The target is a DNA-binding transcriptional regulator of the FrmR family, and the binding site is a mostly helical stretch at its C-terminal end.

Target sequence: MSEHALPAHSGKADNGHSIHHHHEAIAKRLRRAEGHLHTVVQMIDSGRECIDIAQQLSAVEKAIVQAKKALIQDHLDHCLEDVVGTLTHEERRPIDEFKAITKYL

The starting design is a 90-residue minibinder: MSKKKKRIMKRLKKANKKIEKILFEFWRKKKNKKKREKFKKKFVKLAKKVIRVFRILMSGGDSEEEEEEAEELMEEVEELVEELEEIVNQ

Computed backbone of the complex, before any changes:
């Protein structure tokens, strides 16, 4: 239909299609990690030292893991709010803190 | 981290994986309002205990009293996880 349909268009065009409001931020993290991974490949191609390459690759790995955790966390937020409905201030605080610490689990 | 804290951390990580699955399954099954309220009350209680266990594990000290508290709380966490799992499966 539209020549401006998202799959053929550059950039981010379809924020309104997802009920997961944080997916754009997660995609940004993944795009950053993708660019960083490209740099790591260039380091390999140019013969940089193994220790430097490994350190940068480890950073890419950590970024990907963090993006995965954020996606799971976002899914947990959505599921929990749908499941329990409205939360009082007293209920919200421990749930918010729980969500924050799951990043380290 | 002490050996005891490391064991409790492993149990906490295992419980967290179960909690993630429980939340997804409960959301997917679209339980009625009464079951949602029962789940919420238990989940808030669970969250408070998980938070306290985590704070003890991340503290710089190795107080014997805090480690015993963390062990007791971890047992309660594991029990609450089972109770939430039962609610999901009903």
């Amino acid at each position: 239909m539209s020549e401006h349909a998202l799959p053929a268009h550059s950039g981010k065009a379809d924020n309104g299609h997802s009920i997961h409001h944080h997916h754009e931020a997660i995609a940004k993290r993944l795009r950053r990690a993708e660019g960083h991974l490209h740099t790591v490949v260039q380091m390999i191609d140019s013969g940089r030292e193994c220790i430097d390459i490994a350190q940068q690759l480890s950073a890419v790995e950590k970024a990907i893991v963090q993006a995965k955790k954020a996606l799971i966390q976002d899914h947990l937020d959505h599921c929990l709010e749908d499941v329990v409905g409205t939360l009082t201030h007293e209920e919200r605080r421990p749930i918010d803190e729980f969500k924050a610490i799951t990043k380290y689990l | 981290m002490s050996k005891k804290k490391k064991r409790i951390m492993k149990r906490l990580k295992k419980a967290n994986k179960k909690i993630e699955k429980i939340l997804f399954e409960f959301w997917r099954k679209k339980k009625n309002k009464k079951k949602r309220e029962k789940f919420k009350k238990k989940f808030v209680k669970l969250a408070k205990k998980v938070i306290r266990v985590f704070r003890i594990l991340m503290s710089g000290g190795d107080s014997e009293e805090e480690e015993e508290e963390a062990e007791e709380l971890m047992e309660e966490v594991e029990e609450l996880v089972e109770e939430l799992e039962e609610i999901v499966n009903q």

Every structure and every judgement of binding here comes from computation, with no experimental measurement behind it.

The target offers a hydrophobic strip, including L76, L80, V83, I95, F98, I101 and L105, bordered by the acidic D82, E91 and E97. The binder covers it with two helices, using positions from 12 to 27 in the first and from 36 to 55 in the second. Each variant is made from, and compared with, the best design so far, called the reference. Its mutations are kept only if it improves on that design.

With R36F/A47K, both in the second helix, predicted binding is much weaker. In the starting design, binder R36 hydrogen-bonds to the backbone of target D82 and V83, while A47 fits against target P94 and F98. The variant cannot be placed reliably, so its contacts are unknown. A long, charged lysine plausibly fits badly in that nonpolar spot, but phenylalanine also cannot replace the arginine's hydrogen bonds.

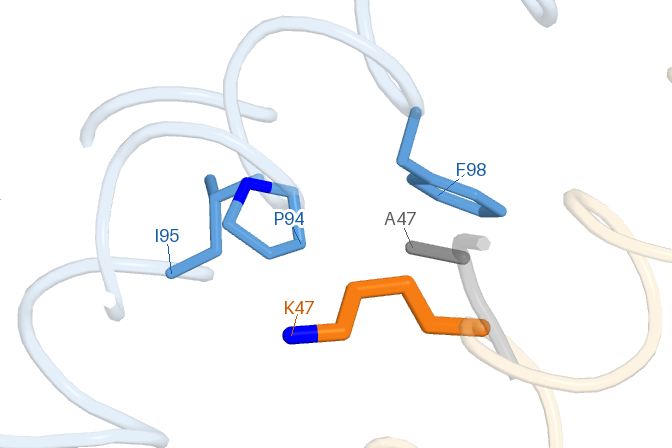
A47K beside target P94, I95 and F98, with the old side chain in gray, the new one in orange and target residues in blue. Only one of the repeated predictions is pictured each time, with dashes for its possible hydrogen bonds; the text goes by what most predictions agree on, which may be fewer bonds.

F54L/R55K leaves predicted binding about the same. Leucine at binder position 54 still meets target I101 and L105, though it lets go of Y104, and lysine preserves the salt bridge to target E97. Each replacement retains the basic chemistry of its position, which may be all that is needed here.

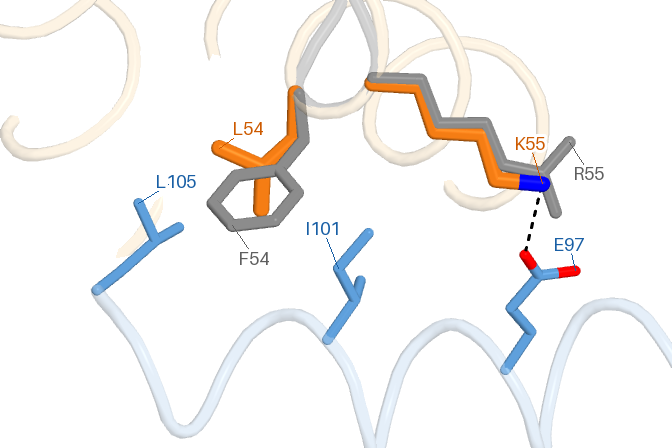
F54L/R55K near target E97, I101 and L105, with the old binder superposed on the new pose.

The variant R36K/F39L is predicted to bind about as tightly as the reference. The lysine only grazes target D82 and V83, giving up the arginine's backbone hydrogen bonds. Leucine 39 keeps the contact with V83, which binder L23 now also reaches. Either those hydrogen bonds matter little in this setting or the altered packing compensates.

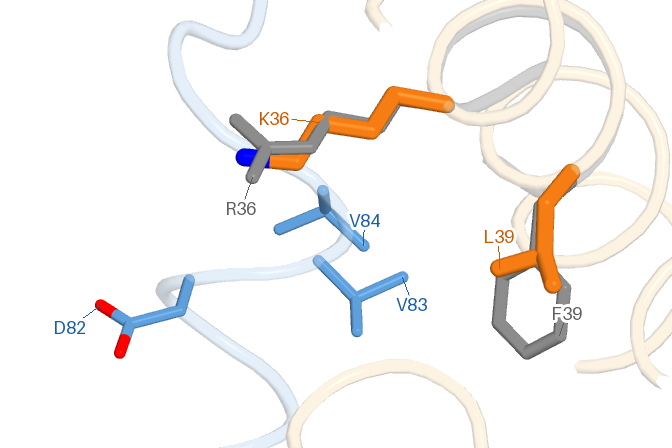
R36K/F39L alongside target D82, V83 and V84.

In the first helix, E20R/W27Y makes predicted binding stronger. Tyrosine 27 trades the tryptophan's hydrogen bond to target D82 for one to H78, and lies against H78, C79 and D82. Binder R36 now forms a salt bridge with D82. Arginine 20 keeps target L76 but loses I72, although its positive charge may suit an acidic site. Neither mutation can be credited alone, and both pass into the new reference.

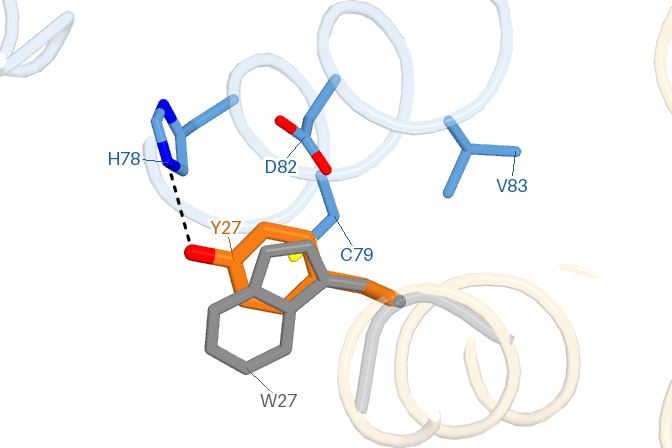
W27Y with target H78, C79, D82 and V83.

L23F/K30Q is predicted to bind far more weakly. In the reference, binder L23 rests on target L80, whereas K30, in a loop, hardly reaches target D82. No trustworthy pose emerges for the variant. Since position 30 is so peripheral, the likelier explanation is that a rigid aromatic ring is too bulky at 23.

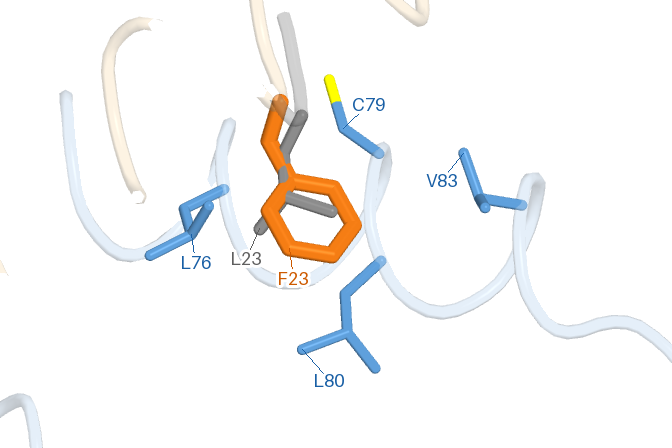
L23F among target L76, C79, L80 and V83.

For I19L/F24Q, predicted binding is essentially unchanged. Leucine 19 touches target F98 just as isoleucine does. Binder F24 spans target H75, L76 and C79, but glutamine retains only L76, and binder I51 also slips off F98. The tolerance of these losses suggests that a visible contact need not be an important one.

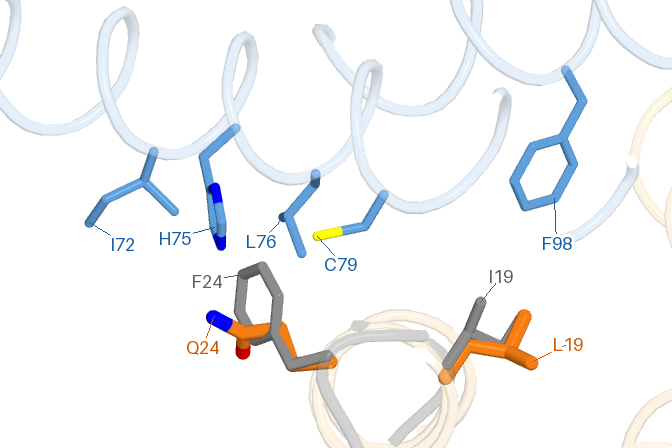
I19L/F24Q with target I72, H75, L76, C79 and F98.

With K30R/R36D, predicted binding is weaker. Neither new side chain holds a stable contact with the target. That changes little at loop position 30, but position 36 loses both its salt bridge and its backbone hydrogen bond to target D82. Binder K40 also loses its links to target T86 and E91. An aspartate near D82 probably replaces attraction with repulsion and unsettles this part of the second helix.

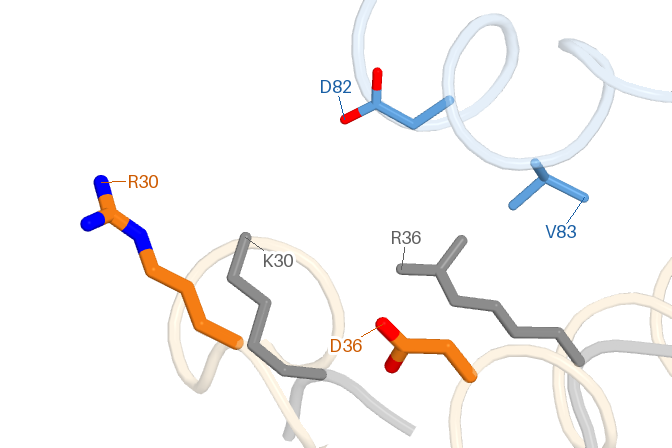
K30R/R36D near target D82 and V83.

N16Q/A47G gives much weaker predicted binding. Glutamine 16 keeps target L105 and adds T102, while glycine 47 all but loses the alanine's contact with target F98. Binder I19 leaves F98 too, and new contacts from R20 and L23 do not make up the difference. Glycine is the more natural suspect, because it removes a methyl group from the hydrophobic interface and tends to destabilize helices, but this pairing does not isolate it.

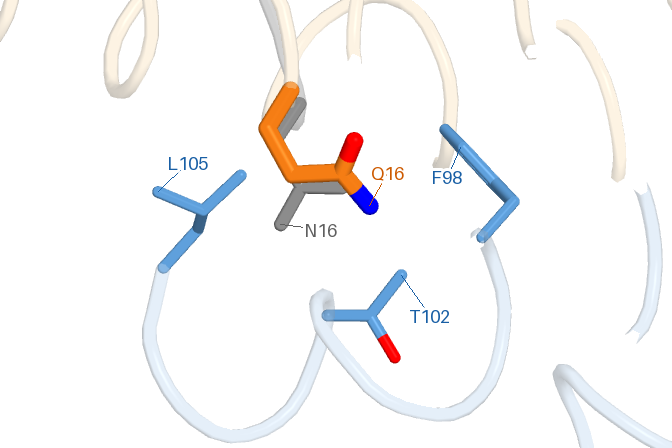
N16Q beside target F98, T102 and L105.

The variant L23I/V44I is predicted to bind more tightly. Where leucine 23 touches only target L80, isoleucine reaches L76, C79 and L80. Isoleucine 44 keeps the valine's target partners, E91 and I95. Elsewhere, binder R20 gains a hydrogen bond to target Q73, and Y27 meets target V83. The contacts suggest that a side chain branching close to the backbone fits well at 23, although the extra carbon at 44 may help too. This variant becomes the reference.

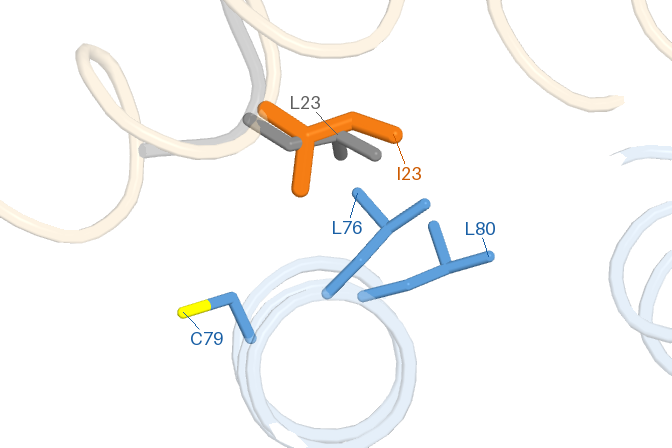
L23I against target L76, C79 and L80.

With R36M/K40D, predicted binding is far weaker. Methionine 36 touches target V83 but cannot make the arginine's polar bonds to D82. Aspartate 40 stays against target V84 and L87 and hydrogen-bonds to T86, yet the lysine's salt bridge to E91 is gone. Removing two positive charges and adding a negative one probably leaves this helix poorly matched to the acidic residues opposite.

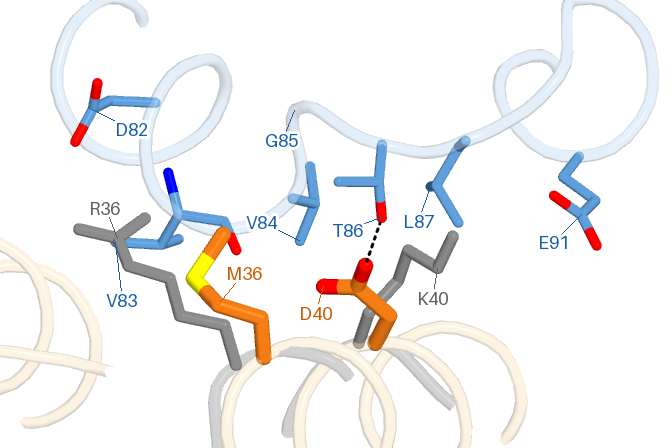
R36M/K40D with target D82, V83, V84, T86, L87 and E91.

N16A/F24V makes no appreciable difference to predicted binding. Alanine 16 still touches target L105, so the asparagine's amide seems dispensable. Valine 24 loses target H75 and only brushes L76 and C79, and the hydrogen bond from binder R20 to target Q73 disappears. Together with the earlier glutamine, this implies that position 24 does not require an aromatic ring.

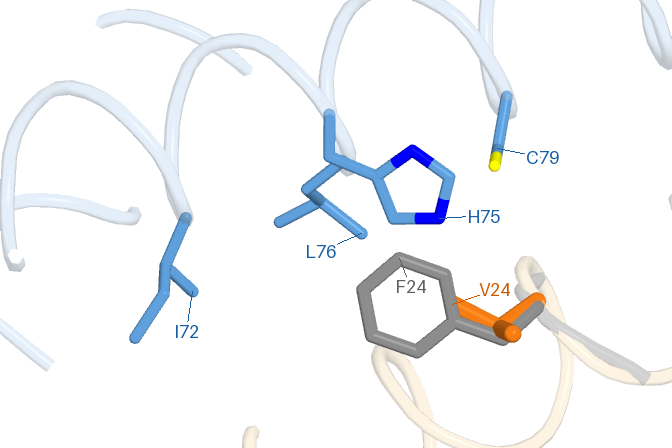
F24V near target I72, H75, L76 and C79.

With I23V/F54Y, predicted binding holds steady. Valine branches as isoleucine does and keeps target L76, C79 and L80, supporting the idea that a compact, branched shape suits binder position 23. Tyrosine 54 retains target I101 and L105 but loses Y104, as leucine does at that position. The reference keeps I23 and F54.

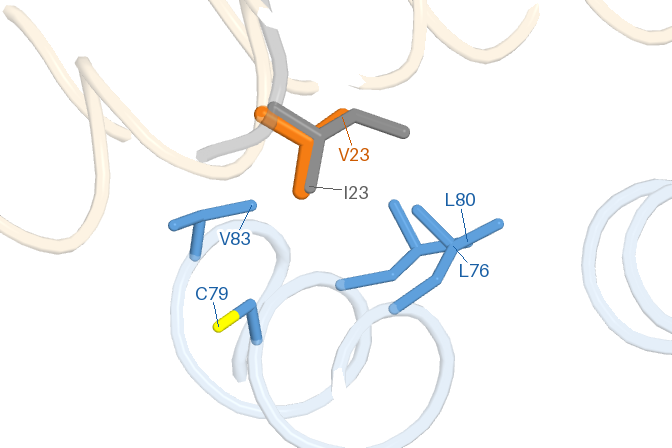
I23V among target L76, C79, L80 and V83.

L12F/Y27I is predicted to bind more weakly. Phenylalanine 12 adds target I101 to the existing contact with L105. Isoleucine 27 keeps target C79, D82 and V83 but no longer reaches H78, and in the second helix binder I44 and I51 lose target I95 and F98, respectively. The cost could come from the missing tyrosine, from a shift caused by the larger residue at 12, or from both.

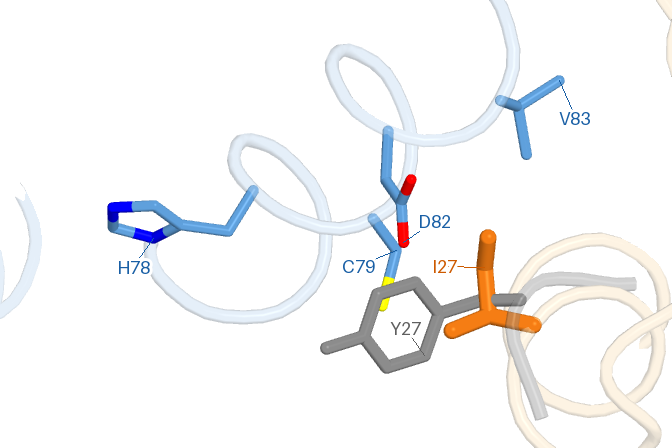
Y27I with target H78, C79, D82 and V83.

In the second helix, K40W/F43Y makes predicted binding far weaker. Tryptophan 40 abandons all of the lysine's target partners, including the salt bridge to E91, and lands on L76 and C79, which points to a displaced binder. Tyrosine 43 keeps target F98 but loses the phenylalanine's contacts with L80 and I95. A bulky, uncharged ring at 40 or a polar hydroxyl in the hydrophobic strip could each plausibly force the shift.

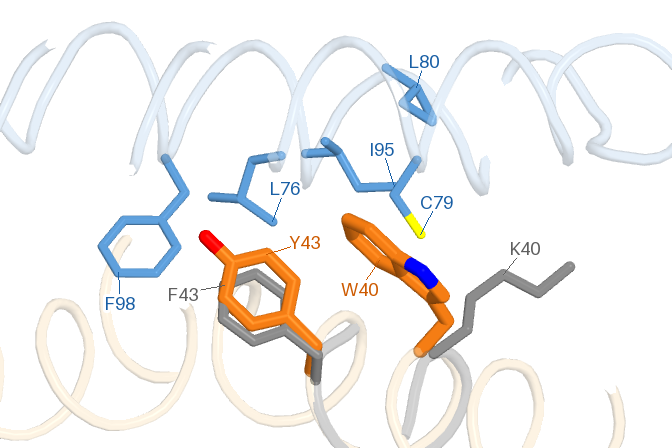
K40W/F43Y near target L76, C79, L80, I95 and F98, with the old binder superposed on the new pose.

For Y27M/F54Y, predicted binding is weaker. Methionine 27 loses target H78 while keeping C79, D82 and V83, and tyrosine 54 again drops target Y104. Because F54Y is tolerated alongside I23V in the same reference, suspicion falls on position 27. Both of its nonaromatic replacements miss H78, which suggests that the tyrosine's reach to this histidine matters.

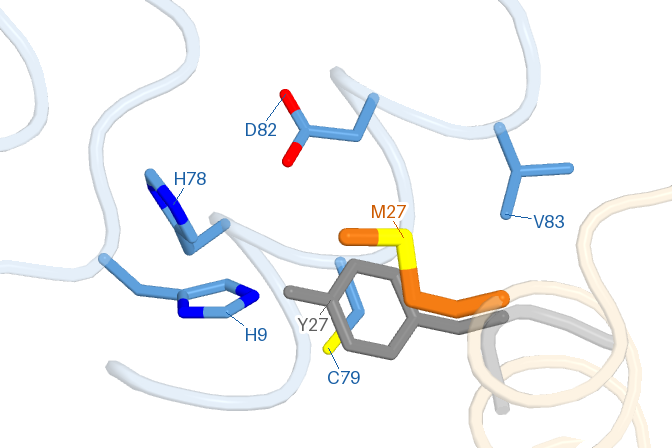
Y27M with target H78, C79, D82 and V83.

N16F/F26M, in the first helix, is predicted to bind more tightly. Asparagine 16 touches only target L105, whereas phenylalanine also reaches L76, F98 and T102, bridging the two helical parts of the site. Methionine 26 simply preserves the contact with target V83. Binder K13 and I19 lose target L105 and F98, respectively, and R20 exchanges its hydrogen bond to target Q73 for contact with I72. The broader hydrophobic coverage at 16 is the likeliest source of the gain, though it is not tested alone. Both mutations enter the reference.

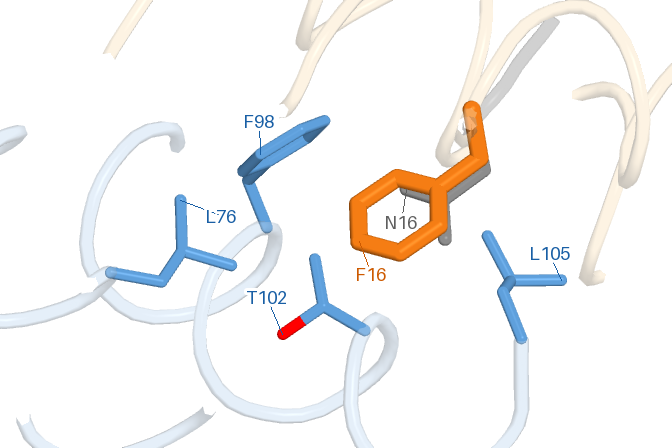
N16F among target L76, F98, T102 and L105.

With R20Y/F54M, predicted binding is weaker. Tyrosine 20 keeps the arginine's target partners, I72 and L76, and methionine 54 keeps I101, Y104 and L105, so the contacts do not explain the result. The lost positive charge at 20 or the greater flexibility at 54 might be responsible.

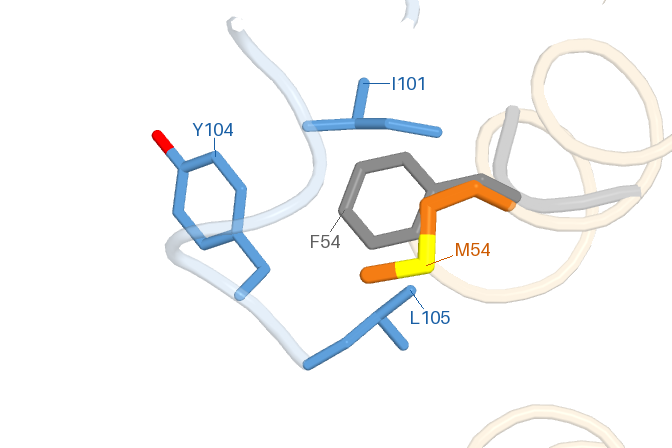
F54M beside target I101, Y104 and L105.

The best design overall is therefore the N16F/F26M variant, which also carries E20R/W27Y and L23I/V44I. It is predicted to bind far more tightly than the starting design, and its interface is modelled with confidence.

Final sequence: MSKKKKRIMKRLKKAFKKIRKIIFEMYRKKKNKKKREKFKKKFIKLAKKVIRVFRILMSGGDSEEEEEEAEELMEEVEELVEELEEIVNQ

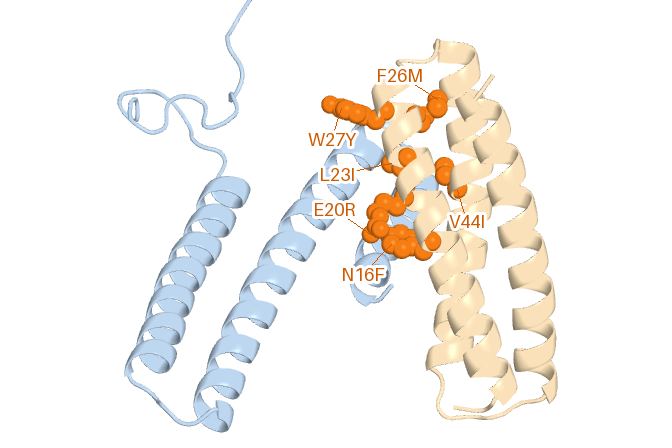
The whole final complex, with the target in pale blue, the binder in pale orange and the side chains that differ from the start as orange spheres.

Against this target, the predictions favor a closely fitted hydrophobic core with positive charges along its edge. In the binder's first helix, that means a phenylalanine at 16 spanning target L76, F98, T102 and L105, a compact isoleucine or valine at 23 against target L76, C79 and L80, and a tyrosine at 27 reaching target H78. In the second, they favor keeping F43 over target L80, I95 and F98, a branched hydrophobic residue at 44, and the small A47 against target F98. Basic side chains at binder positions 36, 40 and 55 complement target D82, E91 and E97. Binder positions 19, 26, 39 and 54 appear to accept some other largely hydrophobic side chains, and 24 tolerates even a polar one.

The changes to avoid, judging from variants with weaker predicted binding, are acidic residues at 36 or 40, bulky rings at 23 or 40, a tyrosine at 43, glycine or lysine at 47, and loss of the tyrosine at 27. Because every variant changes two positions at once, each of these single-position preferences remains an inference.